Target, a bacterial DUF1349 domain-containing protein: MNEPARWSLEDALVIRTDAETDFWQRTHYGFRADNGHFLSAEWTGDFTMETRVRFAPVHQYDQAGLMVRFSEDEWLKASVEFEPEGPARLGAVVTRGGYSDWSTQDFPREQREIELRVRREHATFIVEWRSVWAEWTQLRVAPLQGGAVARVGVYACSPKGEGLEARFENLRIA

Starting minibinder, 66 residues: SDDDDEQVMRLPFPRREDSPYSDEEFRERALLIARFFADMAGADDDDIEVEDDGEYLNIRIRVRRR

In silico complex, binder last:
Amino acid sequence: MNEPARWSLEDALVIRTDAETDFWQRTHYGFRADNGHFLSAEWTGDFTMETRVRFAPVHQYDQAGLMVRFSEDEWLKASVEFEPEGPARLGAVVTRGGYSDWSTQDFPREQREIELRVRREHATFIVEWRSVWAEWTQLRVAPLQGGAVARVGVYACSPKGEGLEARFENLRIA
Amino acid sequence: SDDDDEQVMRLPFPRREDSPYSDEEFRERALLIARFFADMAGADDDDIEVEDDGEYLNIRIRVRRR
């Protein structure tokens, strides 16, 4: 979905984002954006999906991570979002019925690497994260209403300007 | 297979009029992506099936649940 102008698949997936790309529905400012980069496949039923993300952000809100999508109005994304003047925002956005709900926590702005995991148990989605060599920590638990078949994979966005480089390593689903 | 339940991942690749790619390049890029997803799910190249209906290159990947 929305193939970026620059990407490669040599020893890992590398995406360089296009400008003014985002996934957001309405909440707070009324804006809708559904033009982020999402490399996905259809998966039926429960899963555990995880990846290591290495990223080189440039502009505020630059983000890359995991996404589960049923429709424009029903999805989940998880990532570290860059902030130019403070800690980055590790968080998850859950969009249900076309309204986005965002939870965040501080993440060291110098840290350019994270491991993310999303687990599906029926209609429940569990988002977890860890630093390299650390234990998994729960970030969010949320329901989504989309049925058995979901689009699952990796995403990247640059809501302001272009040039985020994101590398996805050890991407797995089971 | 030791697993009675099989999962199939599906990747439809639509042909687009505004595509910058030749048909050969389009197919090569789709297969590159399909191998990426096959590896993600622990499947082999032998598990990748391609069906071309002229409008879509439809890729299916058989995944054995473990």
């Amino acid at each position: 979905m929305n193939e970026p102008a620059r990407w490669s698949l040599e020893d890992a997936l590398v995406i360089r984002t296009d400008a003014e790309t985002d996934f957001w529905q309405r909440t707070h400012y009324g804006f809708r954006a559904d033009n982020g980069h999402f490399l996905s496949a259809e998966w039926t039923g429960d899963f555990t999906m995880e990846t290591r993300v290495r990223f080189a952000p440039v502009h505020q809100y630059d983000q890359a991570g995991l996404m589960v999508r049923f429709s424009e109005d029903e999805w989940l994304k998880a990532s570290v979002e860059f902030e130019p003047e403070g800690p980055a925002r590790l968080g998850a956005v859950v969009t249900r019925g076309g309204y986005s709900d965002w939870s965040t926590q501080d993440f060291p702005r110098e840290q350019r690497e994270i491991e993310l995991r999303v687990r599906r148990e029926h209609a429940t989605f569990i988002v977890e994260w860890r630093s390299v060599w650390a234990e998994w920590t729960q970030l969010r638990v949320a329901p989504l209403q989309g049925g058995a078949v979901a689009r699952v994979g990796v995403y990247a966005c640059s809501p302001k300007g272009e040039g985020l480089e994101a590398r996805f390593e050890n991407l797995r689903i089971a | 297979s030791d697993d009675d339940d099989e999962q199939v991942m599906r990747l439809p690749f639509p042909r687009r009029e505004d595509s910058p790619y030749s048909d050969e390049e389009f197919r090569e890029r789709a297969l590159l992506i399909a191998r990426f997803f096959a590896d993600m799910a622990g499947a082999d190249d032998d598990d990748i099936e391609v069906e071309d209906d002229g409008e879509y290159l439809n890729i299916r990947i058989r995944v054995r649940r473990r």

The site is a largely hydrophobic surface of strands and adjoining loops. The binder's helix lies across target W7, L9, L13, L39 and L171, while its first strand pairs with the backbone of target E42 and covers target A41 and W43. All structures and outcomes here are computed predictions, not measurements.

The first variant is F36→L, in the helix, where phenylalanine touches target L9, L13, L39 and L171. It ranks better and becomes the working design. Leucine keeps only target L9 and L13, so added contact cannot explain the gain. The smaller side chain may simply fit more comfortably.

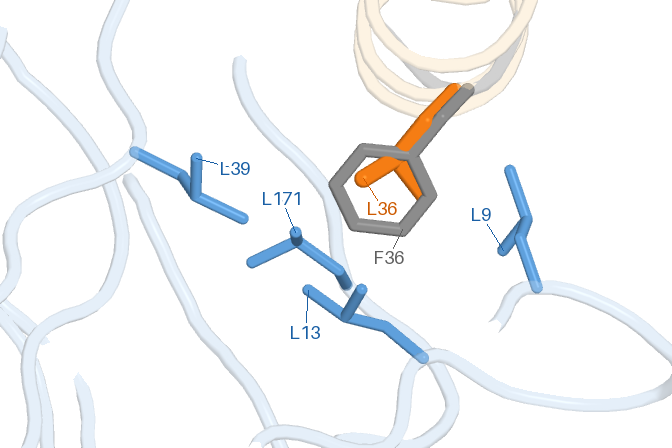
F36→L beside target L9, L13, L39 and L171, with the old side chain gray, the new one orange and target residues blue. These views use one predicted model apiece and draw its polar contacts as dashes; the description keeps to bonds found in a majority of the models.

Next, L11→I in the first strand comes with I33→L in the helix. The old residues touch target A41 and W7, respectively. The pair ranks better and is carried forward. I11 keeps its partner, L33 reaches target L39 as well as W7, and binder F13 now meets target E3. Improved hydrophobic fit is plausible, but neither substitution can be credited alone.

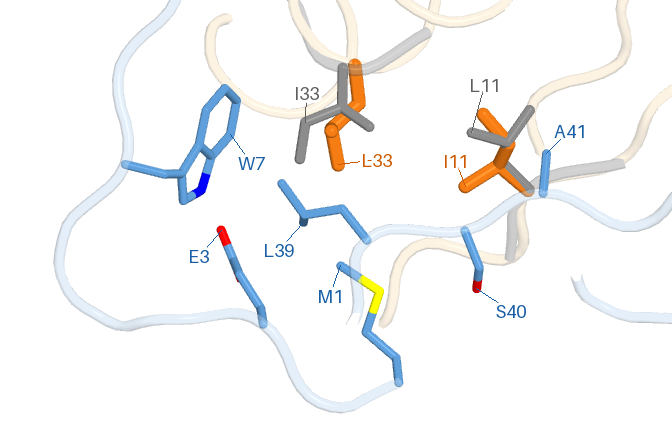
I33→L and L11→I with target W7, L39 and A41.

R29→P and L33→E change helix residues that both rest on target W7. R29 also forms a salt bridge with target E3, and L33 touches target L39. This variant ranks far worse. Proline holds no lasting contact and may distort the helix, while E33 brings a like charge close to target E3. Either could be responsible.

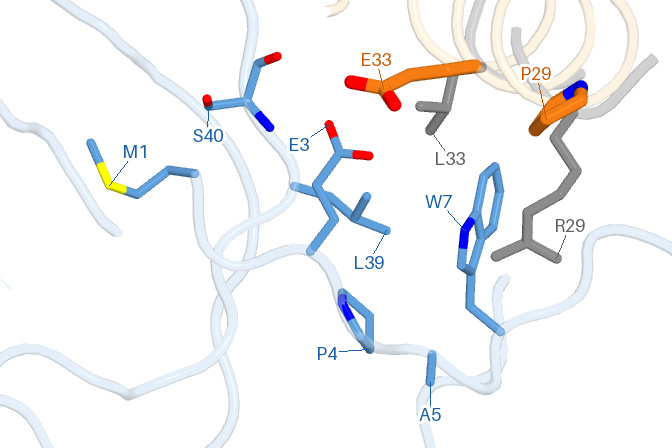
L33→E and R29→P with target E3, W7 and L39.

L32→Y replaces a helix leucine lying against target W7. The result ranks worse. Tyrosine touches both target W7 and L9, so the contacts offer no clear explanation, though its bulk or hydroxyl may suit this patch poorly.

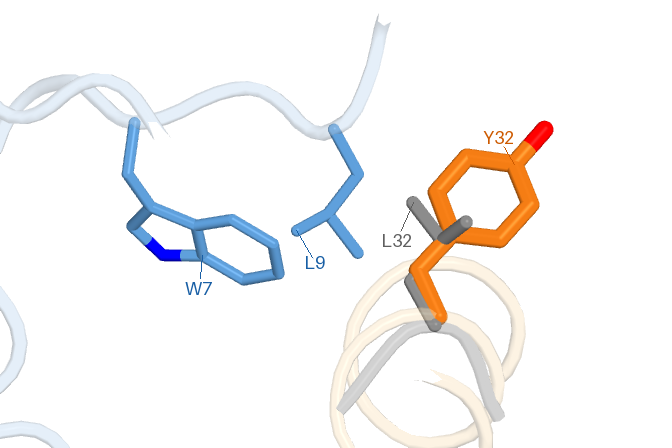
L32→Y beside target W7 and L9.

V8→I alters a first-strand residue that only grazes target E42. The ranking is essentially unchanged, and the working design keeps valine. Isoleucine is just as peripheral, which probably leaves its extra carbon little to do.

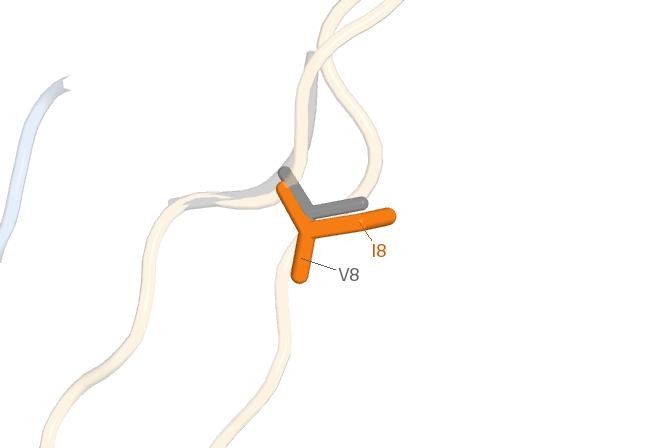
V8→I, with no target residue near enough to draw.

M9→F, S19→G and N58→T come together. M9, in the first strand, leans on target W43, while loop residue S19 and third-strand N58 have no regular target partner. The combination ranks far worse. F9 spreads over target A41, E42, W43, V152 and I173, but binder Q7, F13 and R29 each lose packing. The ring may wedge the interface, although the other substitutions could affect the binder's fold.

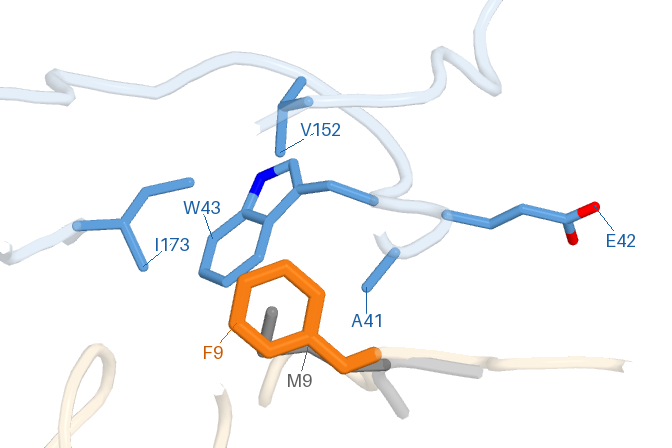
M9→F among target A41, E42, W43, V152 and I173.

A30→S changes a helix alanine that does not engage the target. It ranks about the same and is not kept. Serine finds no partner either, consistent with a position outside the interface.

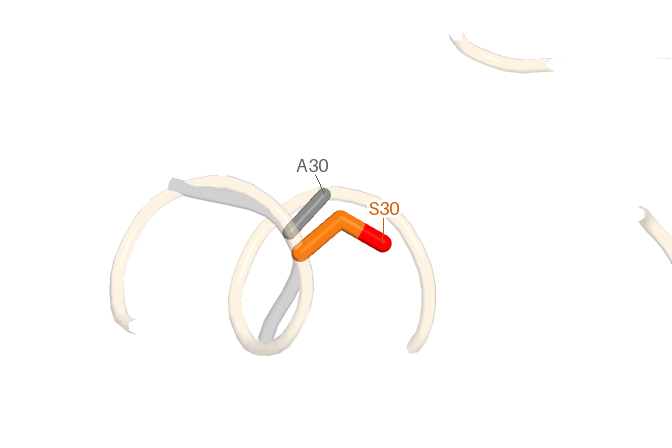
A30→S, with no target residue within drawing distance.

F37→R and A41→K both sit in the binder's helix. F37 covers target L39, S40 and A41, and the binder's own A41 brushes target W43 and I173. Together they rank far worse. The binder can no longer be placed reliably, so its new contacts are unknown. Burying long, charged side chains against a nonpolar surface is a likely problem.

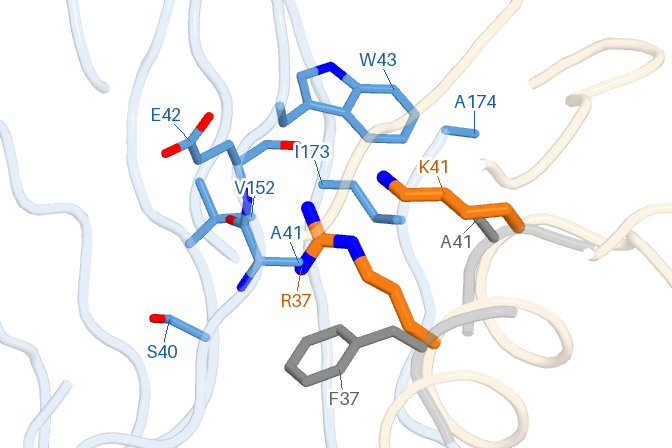
F37→R and A41→K laid onto the working design's pose, near target A41, W43, V152 and I173.

F37→L changes that same phenylalanine over target L39, S40 and A41, this time alone. It too ranks far worse. Leucine retains only target L39, suggesting that hydrophobicity is insufficient here and that the ring's reach and flat face matter.

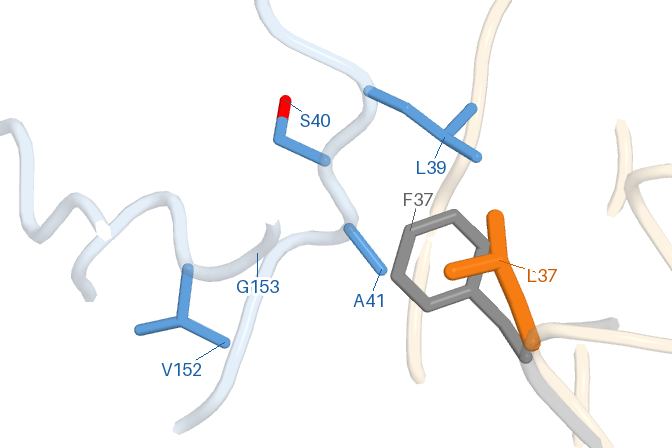
F37→L with target L39, S40, A41, V152 and G153.

With L32→R, the leucine against target W7 becomes arginine. The variant ranks worse. R32 touches target L9 and hydrogen-bonds to its backbone, but leaves W7. Taken with the tyrosine result, this suggests a preference for a moderately sized, nonpolar side chain.

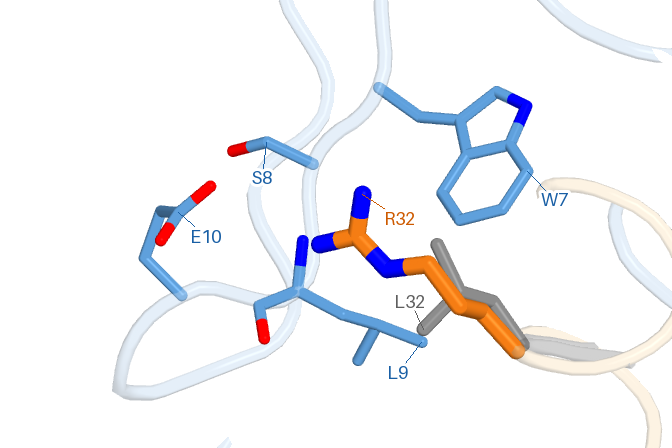
L32→R beside target W7, S8, L9 and E10.

F37→D is paired with M40→G. F37 sits on target L39, S40 and A41. M40, a helical turn later, contacts target M49, L171, R172 and I173, and shares a backbone hydrogen bond with I173. The pair ranks far worse, and no dependable bound arrangement emerges. Losing the ring, burying a charge and loosening the helix with glycine could all contribute.

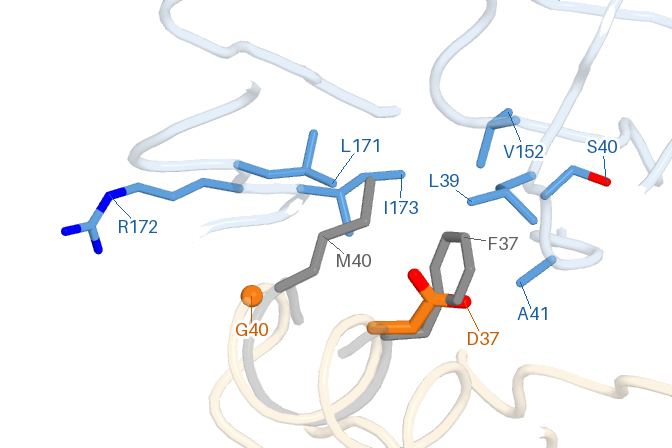
F37→D and M40→G laid onto the working design's pose, near target L39, A41, L171 and I173.

A41→D replaces the binder alanine at the fringe of target W43 and I173. This ranks far worse. Aspartate gains no stable contact, and neighbouring M40 loses both target M49 and its backbone bond to target I173. A carboxylate probably cannot settle so near these hydrophobic residues, disturbing this end of the helix.

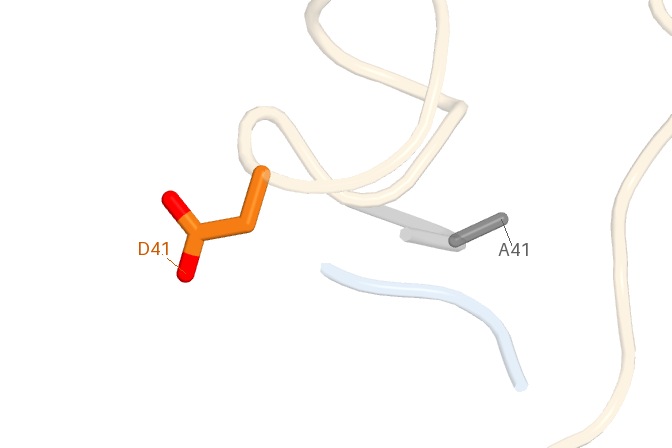
A41→D with the old binder laid onto the new pose and no target residue close enough to draw.

M40→E changes only the methionine against target M49, L171, R172 and I173. Again the variant ranks far worse. Glutamate merely skims target R172 and I173, and the backbone bond is gone. Binder L32 and V63 also lose their packing. The nearby arginine apparently does not compensate for putting a charge here.

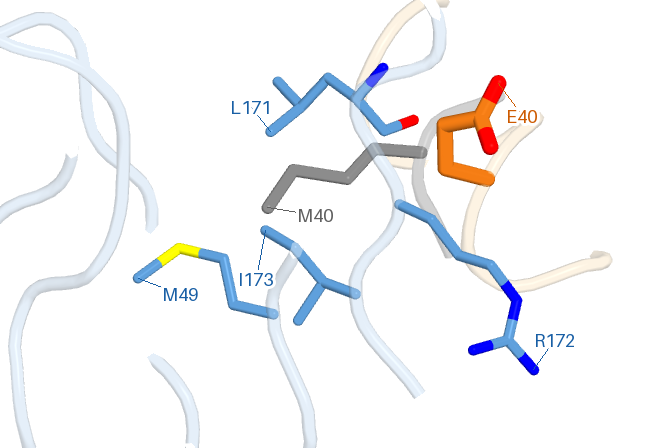
M40→E with target M49, L171, R172 and I173.

Another variant combines D2→N, F13→Y and M40→S. D2 is in a loop with no persistent target contact, first-strand F13 touches target M1 and E3, and M40 meets target M49 and L171 through I173. It ranks better and becomes the working design. Y13 keeps its packing and adds a hydrogen bond to target E3. S40 still touches target L171 and R172 and preserves the backbone bond to I173, while N2 stays unengaged. Binder M9, L36 and F37 also gain contacts. The added hydrogen bond or closer seating of the helix may help, but their contributions cannot be separated.

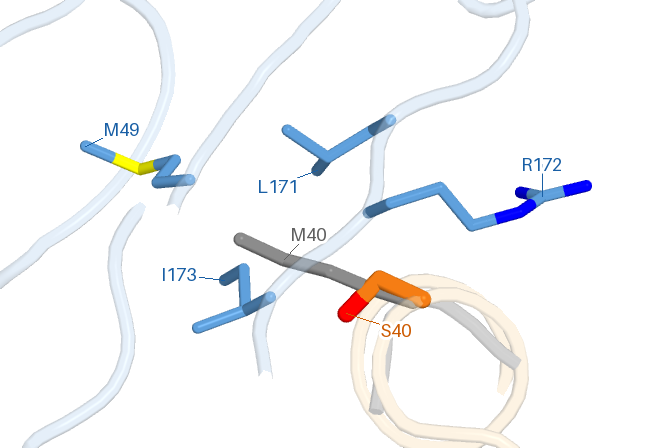
M40→S with target M49, L171, R172 and I173.

Y13→H exchanges the tyrosine that lies on target M1 and E3 and hydrogen-bonds to E3. It ranks far worse than the new working design. Histidine holds neither partner, and the binder shifts. Its R16 picks up target E3 and D18, while its L32 and F37 lose target W7 and L39, respectively. The smaller, more polar ring seems unable to anchor this edge as phenylalanine and tyrosine do.

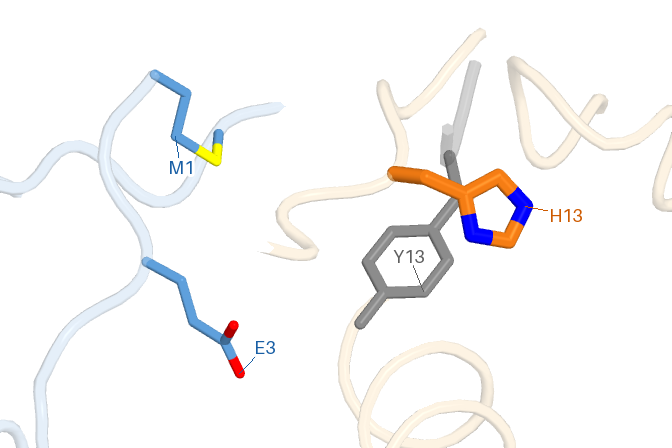
Y13→H beside target M1 and E3.

Q7→S, R29→L and L36→T span the first strand and the helix. Q7 touches target W43 and bonds to the T44 backbone, R29 engages target E3 and W7, and L36 contacts target L9, L13 and L171. The trio ranks far worse. S7 loses contact, L29 keeps target W7 without the salt bridge, and T36 reaches only target L13. Binder Y13 loses its packing too. Any of these losses could matter.

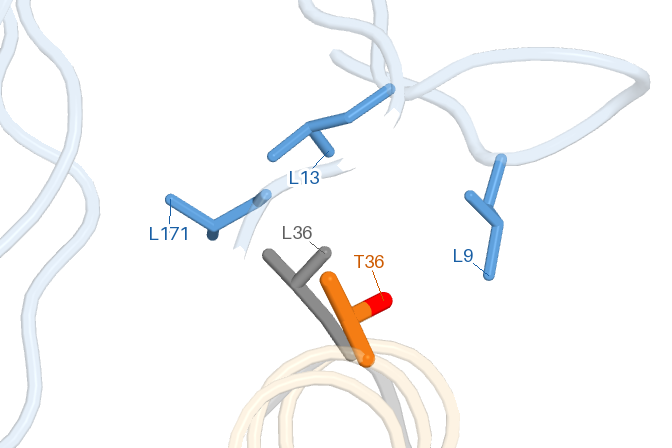
L36→T with target L9, L13 and L171.

The best design overall carries D2→N, L11→I, F13→Y, I33→L, F36→L and M40→S. It ranks far better than the start, and its interface is predicted with confidence.

Its sequence: SNDDDEQVMRIPYPRREDSPYSDEEFRERALLLARLFADSAGADDDDIEVEDDGEYLNIRIRVRRR

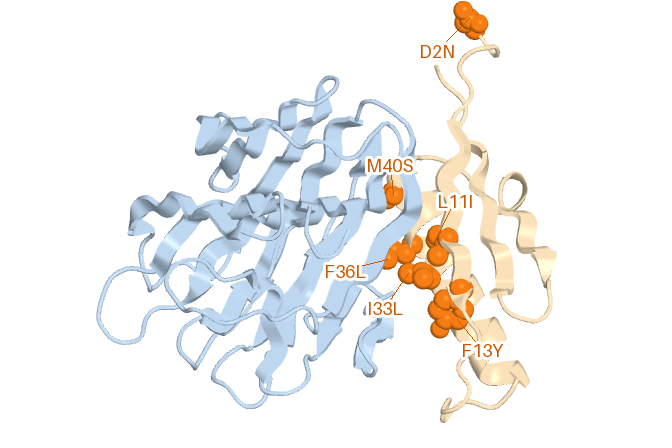
The whole final complex, with the target pale blue, the binder pale orange and side chains that differ from the start as orange spheres.

Against this target, the predictions favor a hydrophobic helix face, with leucines at binder positions 32, 33 and 36 covering target W7, L9, L13 and L39. Phenylalanine is favored at binder position 37, where leucine is a poor replacement. Position 40 can be as small as serine, and the better designs keep its backbone bond to target I173, with alanine next door at binder position 41.

Along the first strand, they favor keeping the backbone pairing of binder R10 with target E42, along with Q7, M9 and an aliphatic residue at 11 over target A41, W43 and T44. Binder Y13 and R29 offer target E3 a hydrogen bond and an opposite charge. The clearest things to avoid in the binder are acids at 40 or 41, histidine at 13, and tyrosine or arginine at 32. Charges at 33 or 37, proline at 29 and a bulky ring at 9 also look unfavorable, though these appear only alongside other substitutions.